Interviewer: What is the target?

Designer: A CGCGG family rSAM-modified RiPP protein, or possibly one domain of it. The site is a mostly helical surface mixing charged and hydrophobic side chains, and the binder is a nanobody.

Interviewer: Here is the target sequence: MSDTDTHDQTAEPITDEIHDNSWSANLEKPQYADDAELAVRDALVAIDHTTAGNHVNLVTHGDLGHPEEFLYDAIEREYGLDPEYVEQCGCGGHVTRVQVA

And here is the starting nanobody: QVQLVESGGGLVQAGGSLRLSCAASRRTSDIRAMAWFRQAPGKEREFVAKIGLFNGITTYGDSVKGRFTISRDNAEYLVYLQMDSLKPEDTAVYYCAATLRYGPVRSEEDYDYWGQGTQVTVSS

The two are predicted to dock like this:
Amino acid sequence: MSDTDTHDQTAEPITDEIHDNSWSANLEKPQYADDAELAVRDALVAIDHTTAGNHVNLVTHGDLGHPEEFLYDAIEREYGLDPEYVEQCGCGGHVTRVQVA
Amino acid sequence: QVQLVESGGGLVQAGGSLRLSCAASRRTSDIRAMAWFRQAPGKEREFVAKIGLFNGITTYGDSVKGRFTISRDNAEYLVYLQMDSLKPEDTAVYYCAATLRYGPVRSEEDYDYWGQGTQVTVSS
């Protein structure tokens, strides 16, 4: 079988279940540490899978820098939502809250 | 396999309204988002509106925001585009599109399934 083309989605998504509650998505896993594009992809997967009326806390790897620099524009453009920076946790990760309507 | 069929296009006077429909195949449970794009003669295909099929969030292109509304049937097989306050500039072929891709899906290359298109003509 030949390699997939450059448009294929090969990495396992952060979730494949619908979250009918508020929850936290762990974007601090090692695969995100030097891959902002993957972190953005999975942040959007997390928002997609969060039902209206709930929020998701996106915990991004500290090595990616402040999430405003790589993540927030994508969320605003994709959904028209306003991400809220919450804190930098003791682990060094950054916590952003996205309220899904 | 996702099959998309648009309907509802036609000729309408400026200021008028039109409602487009898109029927998706029974595999809609795997579809992450459905969208409308449009293409006027000699122009590139332009994003119009998107609806997320898991969370219902809608997003609009700047040129149609406030005038167009994307929605879906509770059965998850039909997506609608309500077009109000139509202008001659809205004249185009409108395409329904669907994607299962993860990540941003803001441009035509992010959508894998397309309908045949339906013509909307707005006369002055």

How should we read the results?

Designer: Every structure and binding effect here comes from computation, not measurement. Residues are numbered sequentially along each chain, not by an antibody scheme. Each step mutates the working design, the best so far, and is compared with it.

Interviewer: Does Y102R, in CDR3, weaken or strengthen the binder's grip?

Designer: It is predicted to weaken it greatly. Y102 lies against target P13, R41 and V45, with a backbone hydrogen bond to Q9. Arginine ends up in a different pose, against target E78, Y79 and G80, bonding to the backbone of E76. A positive charge probably suits neither the hydrophobic patch nor its R41.

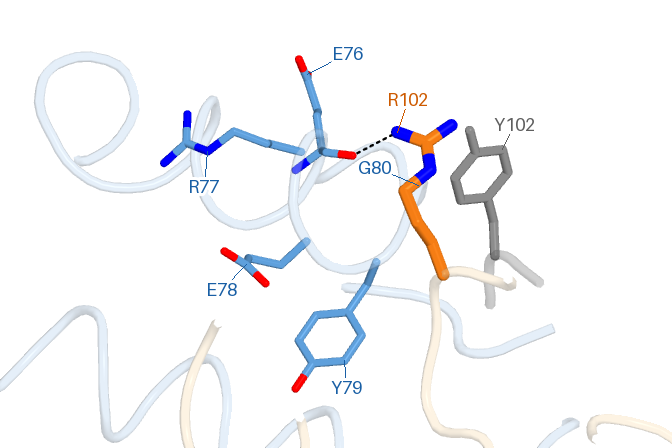
Y102R with target E76 through G80, the old binder laid onto the new pose; the old side chain is gray, the new one orange and target residues blue. In every panel, a dashed line is a polar contact in that particular model; the text counts only contacts that most of the models share.

Interviewer: Is N55L, in CDR2, harmful or helpful?

Designer: Very harmful, the prediction says. N55 hydrogen-bonds to the backbone of target I47 and rests against D48. Leucine is similar in size, but its side chain cannot make that bond, and no reliable binding arrangement emerges.

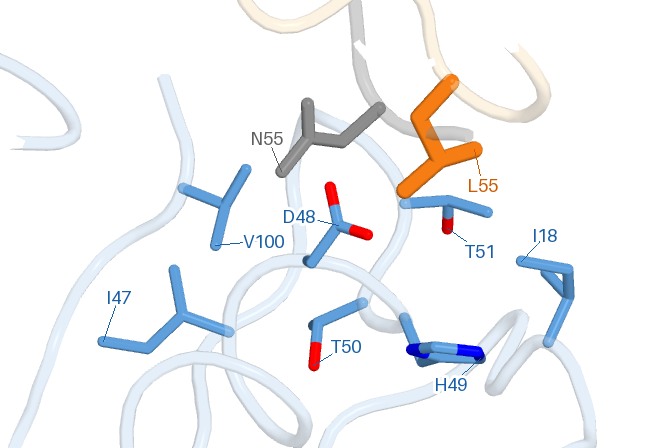
N55L with target I18, I47 through T51, and V100.

Interviewer: With Y102P, is binding tightened or loosened?

Designer: Loosened, by the look of the model. Proline leaves tyrosine's patch for target H49, and the binder shifts. Its R32 gains a hydrogen bond to H49 and its R106 a salt bridge to target E78, but K50 and N55 lose their bonds to the target backbone. A small, rigid ring may be unable to hold the loop in place.

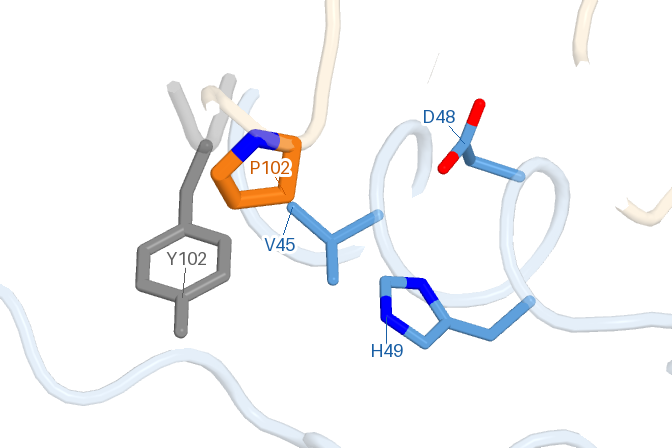
Y102P with target V45, D48 and H49, the old binder laid onto the new pose.

Interviewer: Do K50N in CDR2 and P104L in CDR3 together leave binding intact?

Designer: No, they are expected to impair it badly. K50 forms a salt bridge with target E78 and bonds to its backbone, while the shorter, neutral asparagine holds no lasting contact. Position 104 moves from target L44 to Y79 and the E78 backbone. As the pose shifts, binder R32 and F54 let go of target D48. Either mutation could be responsible.

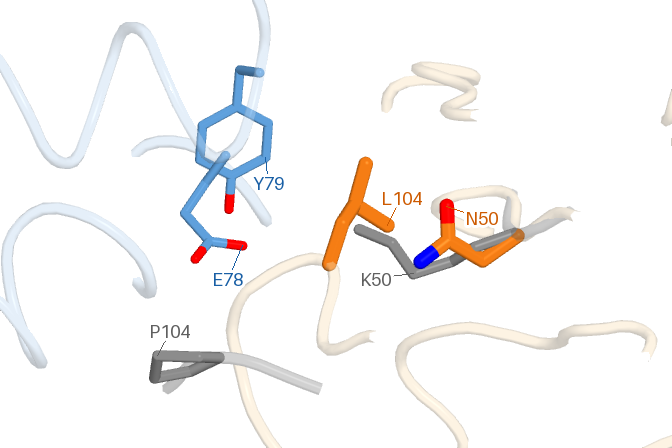
P104L and K50N with target E78 and Y79, the old binder laid onto the new pose.

Interviewer: Would R106Q, in CDR3, strengthen the grip?

Designer: Yes, binding is predicted to strengthen. R106 touches target R77 and E78, which puts two positively charged arginines close together. Neutral glutamine still leans on R77, so relief of repulsion is the likely reason. Binder T59 also trades its contacts with target E78 for packing on Y79. This becomes the working design.

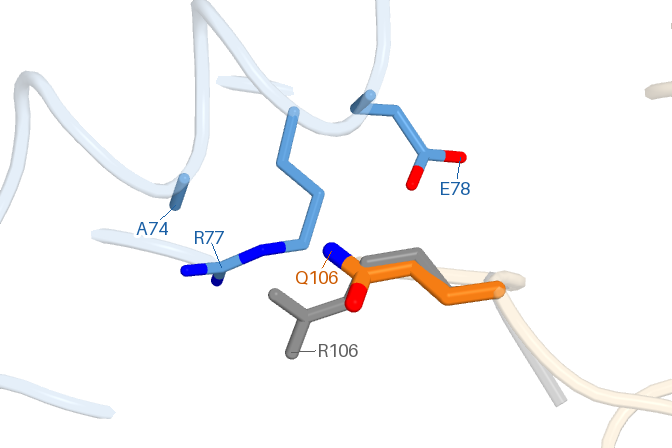
R106Q with target A74, R77 and E78.

Interviewer: What would you anticipate from N55D with I57T, both in CDR2?

Designer: A steep predicted decline, with no dependable pose. Aspartate cannot donate asparagine's hydrogen bond to the target I47 backbone, and it brings negative charge near D48. Threonine offers less hydrophobic surface than I57, which lies against target Y79 and V100. Both are plausible costs.

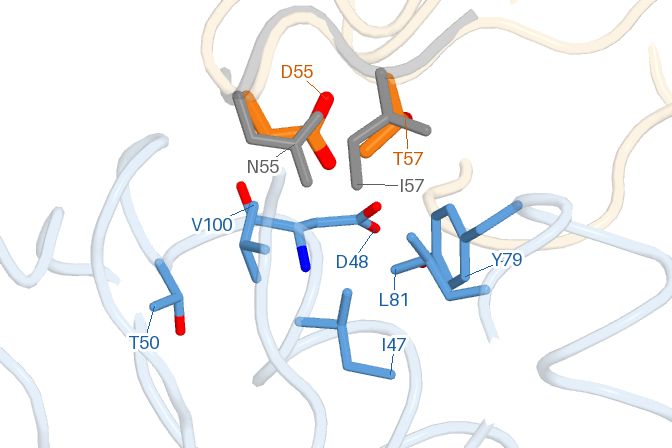
N55D and I57T with target I47, D48, T50, Y79, L81 and V100, the variant laid onto the earlier pose.

Interviewer: Does N55G weaken or strengthen the grip?

Designer: It weakens it sharply in the model. Glycine makes a backbone-to-backbone hydrogen bond with target D48, and binder T59 regains its bond to the E78 backbone. But the bond to target I47 is gone, and binder F54 comes off D48. The new bonds seem a poor substitute for asparagine's.

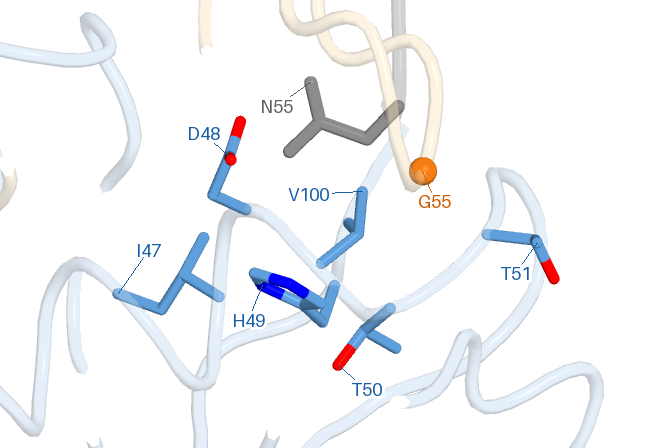
N55G with target I47 through T51 and V100.

Interviewer: Is R32N in CDR1, with F54P in CDR2, harmful or helpful?

Designer: Neither, going by the prediction. At 32, a hydrogen bond replaces the salt bridge to target D48. F54 covers target I18, D48 and H49; proline keeps I18 and adds a backbone bond to A52. Binder Y102 picks up D48 and H49 but loses its bond to Q9. Gains and losses may cancel, and the working design stays.

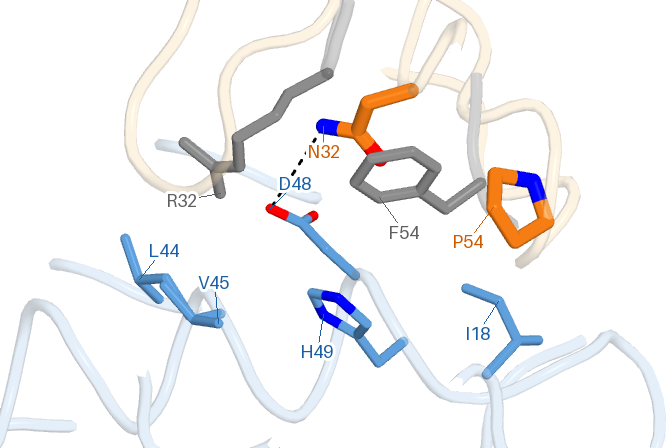
F54P and R32N with target I18, L44, V45, D48 and H49.

Interviewer: With Y102F and V105R, both in CDR3, is binding tightened or loosened?

Designer: Much loosened, as computed, with no convincing pose. Phenylalanine only removes the hydroxyl from the ring lying on target P13, R41 and V45. Arginine puts a long, charged side chain where V105 bonds through its backbone to target E78. That is the bigger chemical change, though the pairing leaves the cause open.

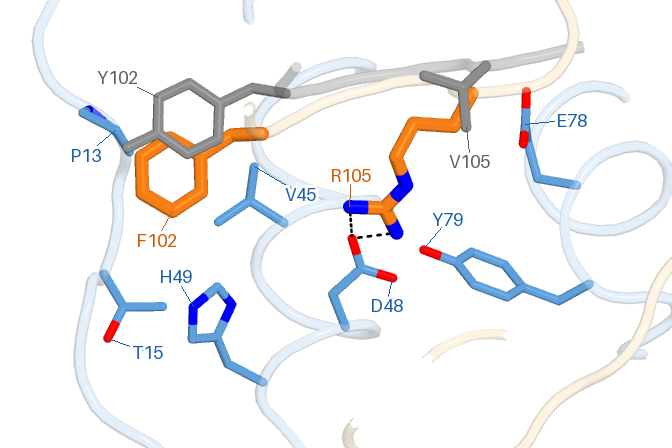
Y102F and V105R with target P13, T15, V45, D48, H49, E78 and Y79.

Interviewer: Do K50Y and N55Y leave binding intact?

Designer: No, the predicted damage is severe, and the complex cannot be placed with confidence. Tyrosine at 50 gives up the charge that pairs with target E78. At 55, a bulky ring replaces the small amide bonded to the target I47 backbone. Either could unseat CDR2.

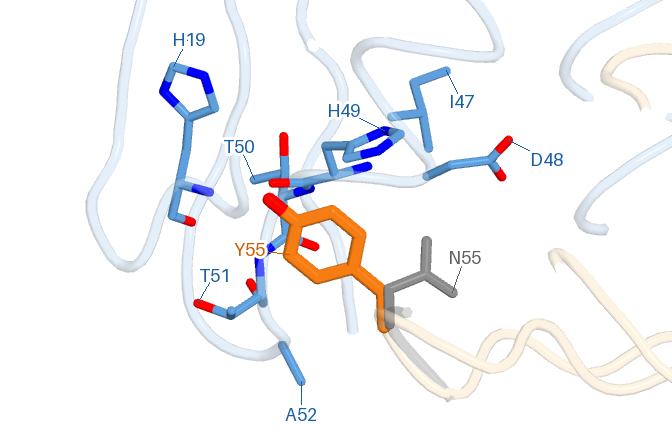
N55Y with target H19 and I47 through A52, the variant laid onto the earlier pose.

Interviewer: Would T59Y in CDR2, with Q106Y, strengthen the grip?

Designer: No, it is expected to weaken. Position 59 keeps target Y79 and adds G80, position 106 keeps R77 and adds A74, and binder P104 reaches target V40. These contacts don't explain the decline, but they show that touching more of the target need not help.

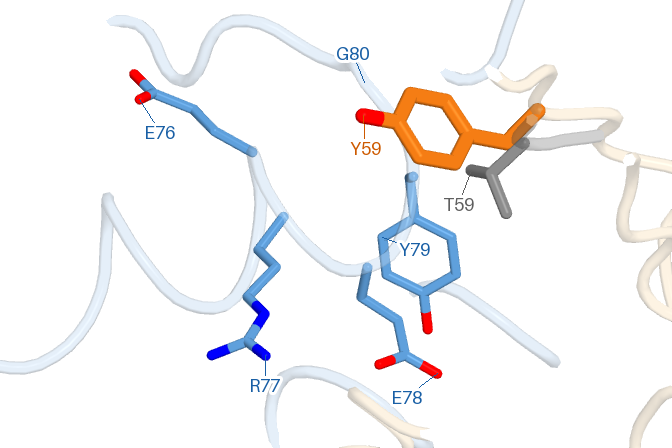
T59Y with target E76 through G80.

Interviewer: What would you anticipate from T58S in CDR2 with Y102L?

Designer: A predicted improvement. Position 58 only grazes target Y79, as threonine or serine. Leucine keeps tyrosine's backbone bond to target Q9 and its packing on P13, R41 and V45. Binder P104 gains target V40, while binder R101 leaves Q9. A compact hydrophobic side chain may seat the loop better, but the credit belongs to the pair. Both join R106Q in the working design.

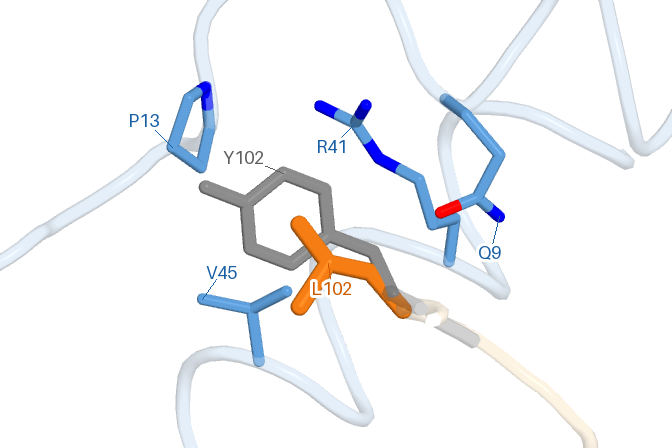
Y102L with target Q9, P13, R41 and V45.

Interviewer: Does V105G weaken or strengthen the grip?

Designer: The model has it much weaker. The backbone bond from 105 to target E78 disappears and the pose shifts. Binder G103 gains a bond to target D48, but R32 loses its salt bridges to D48 and E78, and F54 slips off D48. Valine may help shape the loop in a way flexible glycine cannot.

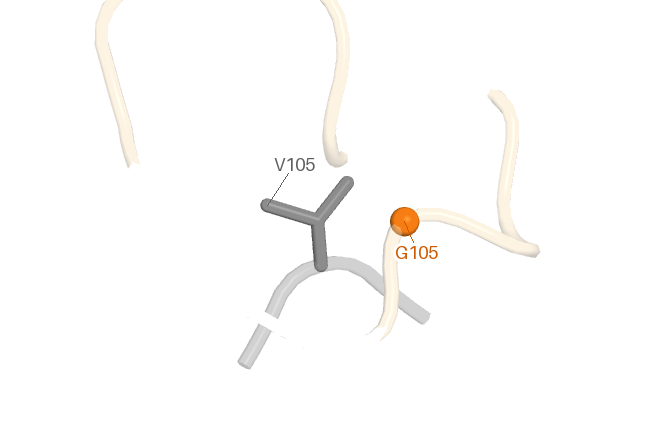
V105G, the old binder laid onto the new pose, with no target residue close enough to draw.

Interviewer: Is N55L harmful or helpful in the present working design?

Designer: Again very harmful, as predicted, with no trustworthy pose. N55 now touches target V100 as well as D48, and still bonds to the I47 backbone. Even with a hydrophobic neighbour, leucine apparently cannot stand in for the amide.

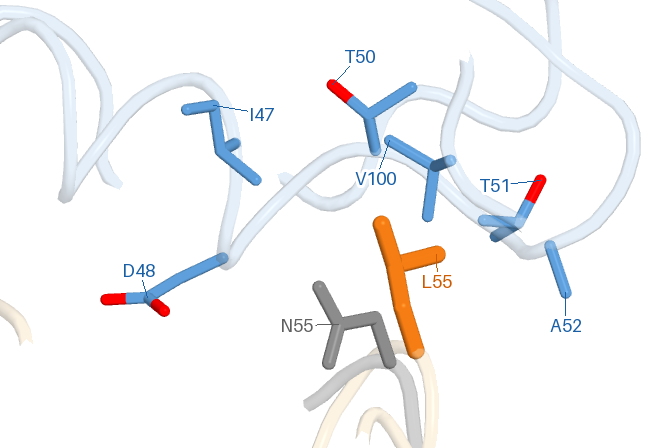
N55L with target I47, D48, T50, T51, A52 and V100, the variant laid onto the earlier pose.

Interviewer: With R32N and I57L, is binding tightened or loosened?

Designer: Greatly loosened, by the look of the model. R32 forms salt bridges with target D48 and E78, whereas asparagine merely brushes D48. Leucine keeps isoleucine's partners, target Y79 and V100, yet binder N55 loses V100 and P104 loses V40. The lost charge is a suspect, but R32N was tolerated alongside F54P, so its effect may depend on its surroundings.

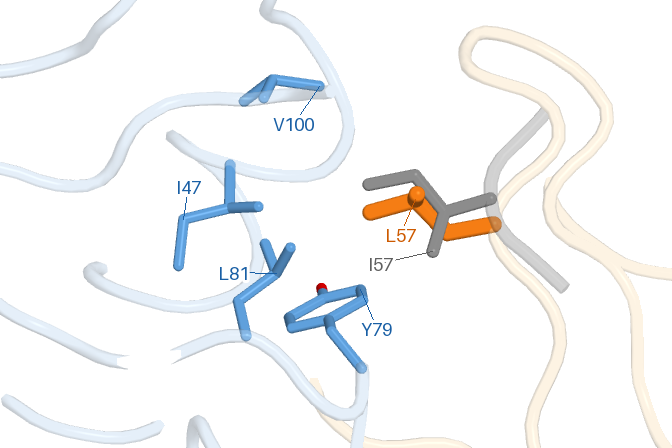
I57L with target I47, Y79, L81 and V100.

Interviewer: Do L102Y and V105L leave binding intact?

Designer: No, they are predicted to impair it. Tyrosine keeps leucine's contacts and adds packing on target Q9, and L105 keeps the backbone bond to E78. Binder T59 and Q106 gain hydrogen bonds to the target backbone, but T59 leaves Y79 and R32 loses its salt bridges to D48 and E78. The larger side chains may nudge the loops out of position.

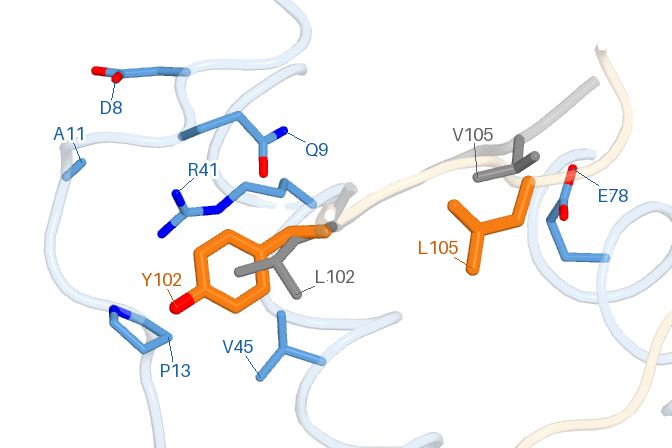
L102Y and V105L with target D8, Q9, A11, P13, R41, V45 and E78.

Interviewer: Would L102F with V105R strengthen the grip?

Designer: No, it is expected to weaken drastically. As when these side chains were paired before, no credible pose appears, so neither the contacts of 102 around target V45 nor the bond from 105 to E78 can be counted on. Their separate effects remain unknown.

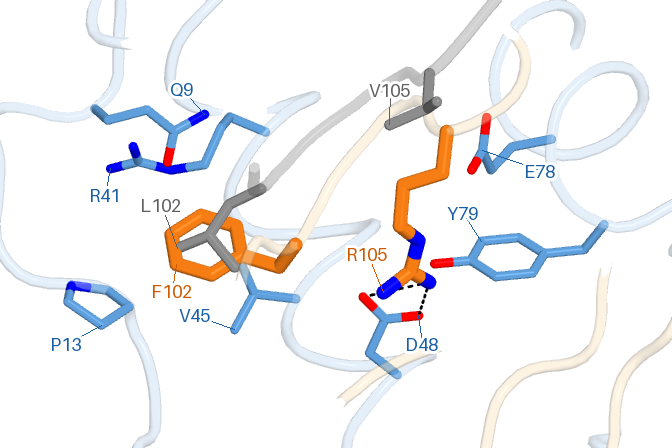
L102F and V105R with target Q9, P13, R41, V45, D48, E78 and Y79.

Interviewer: What would you anticipate from I57P?

Designer: A large predicted decline, without a well-defined pose. Proline has less reach than isoleucine toward target Y79 and V100. It also constrains the backbone, which could distort CDR2 close to binder N55.

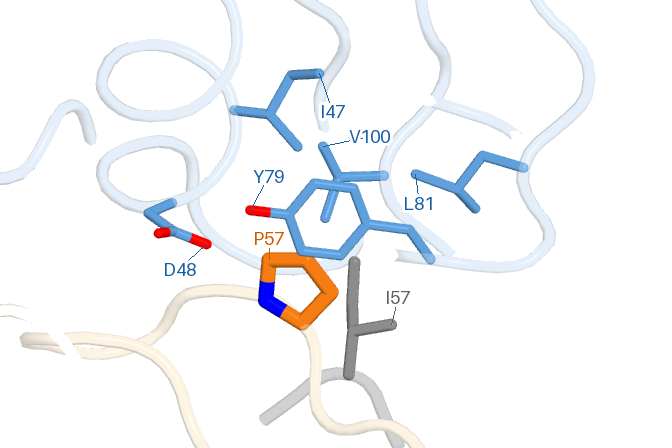
I57P with target I47, D48, Y79, L81 and V100.

Interviewer: Do F54H and N55S weaken or strengthen the grip?

Designer: They weaken it greatly in the prediction, and the binder docks differently. Position 54 abandons target I18, D48 and H49 and scarcely reaches E78. Serine hydrogen-bonds to E78 instead of the I47 backbone. A more polar ring and a shorter side chain together seem unable to hold the original site.

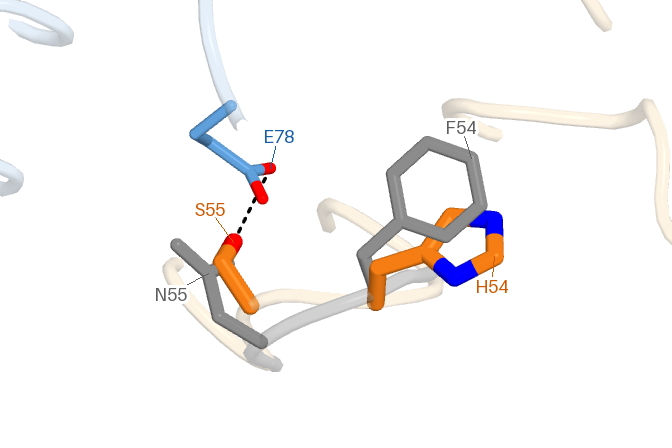
N55S and F54H with target E78, the old binder laid onto the new pose.

Interviewer: Which design comes out best overall?

Designer: The one carrying T58S, Y102L and R106Q. It is predicted to bind far better than the start, with a confidently modelled interface. Its sequence is: QVQLVESGGGLVQAGGSLRLSCAASRRTSDIRAMAWFRQAPGKEREFVAKIGLFNGISTYGDSVKGRFTISRDNAEYLVYLQMDSLKPEDTAVYYCAATLRLGPVQSEEDYDYWGQGTQVTVSS

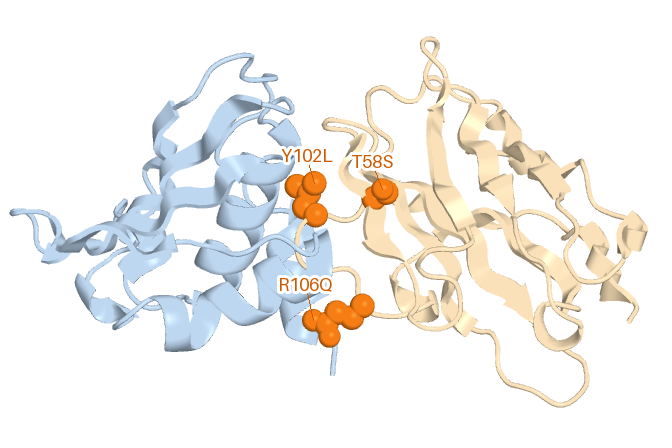
The whole final complex, with the target pale blue, the binder pale orange and side chains that differ from the start as orange spheres.

Interviewer: So what does this target want from a binder?

Designer: The predictions favor asparagine at binder position 55, bonded to the target I47 backbone; every variant replacing it fares much worse. Around it, they favor F54 against target I18, D48 and H49, and I57 against Y79 and V100. Positive charges at binder 32 and 50 suit the target's acidic D48 and E78, although neither is tested alone and the R32N and F54P pair is tolerated.

In CDR3, they favor a hydrophobic side chain at 102 for target P13, R41 and V45, with leucine, alongside S58, doing best. Binder P104 covers target V40 and L44, V105 presents its backbone to E78, and neutral Q106 sits beside R77.

They argue against positive charge near target R41 or R77, proline at binder 57 or 102, glycine at 105, and paired tyrosines at 59 and 106. Extra contacts alone earn little. The modelled gains come from modest changes that preserve the pose and its bonds to the target's I47 and E78 backbone.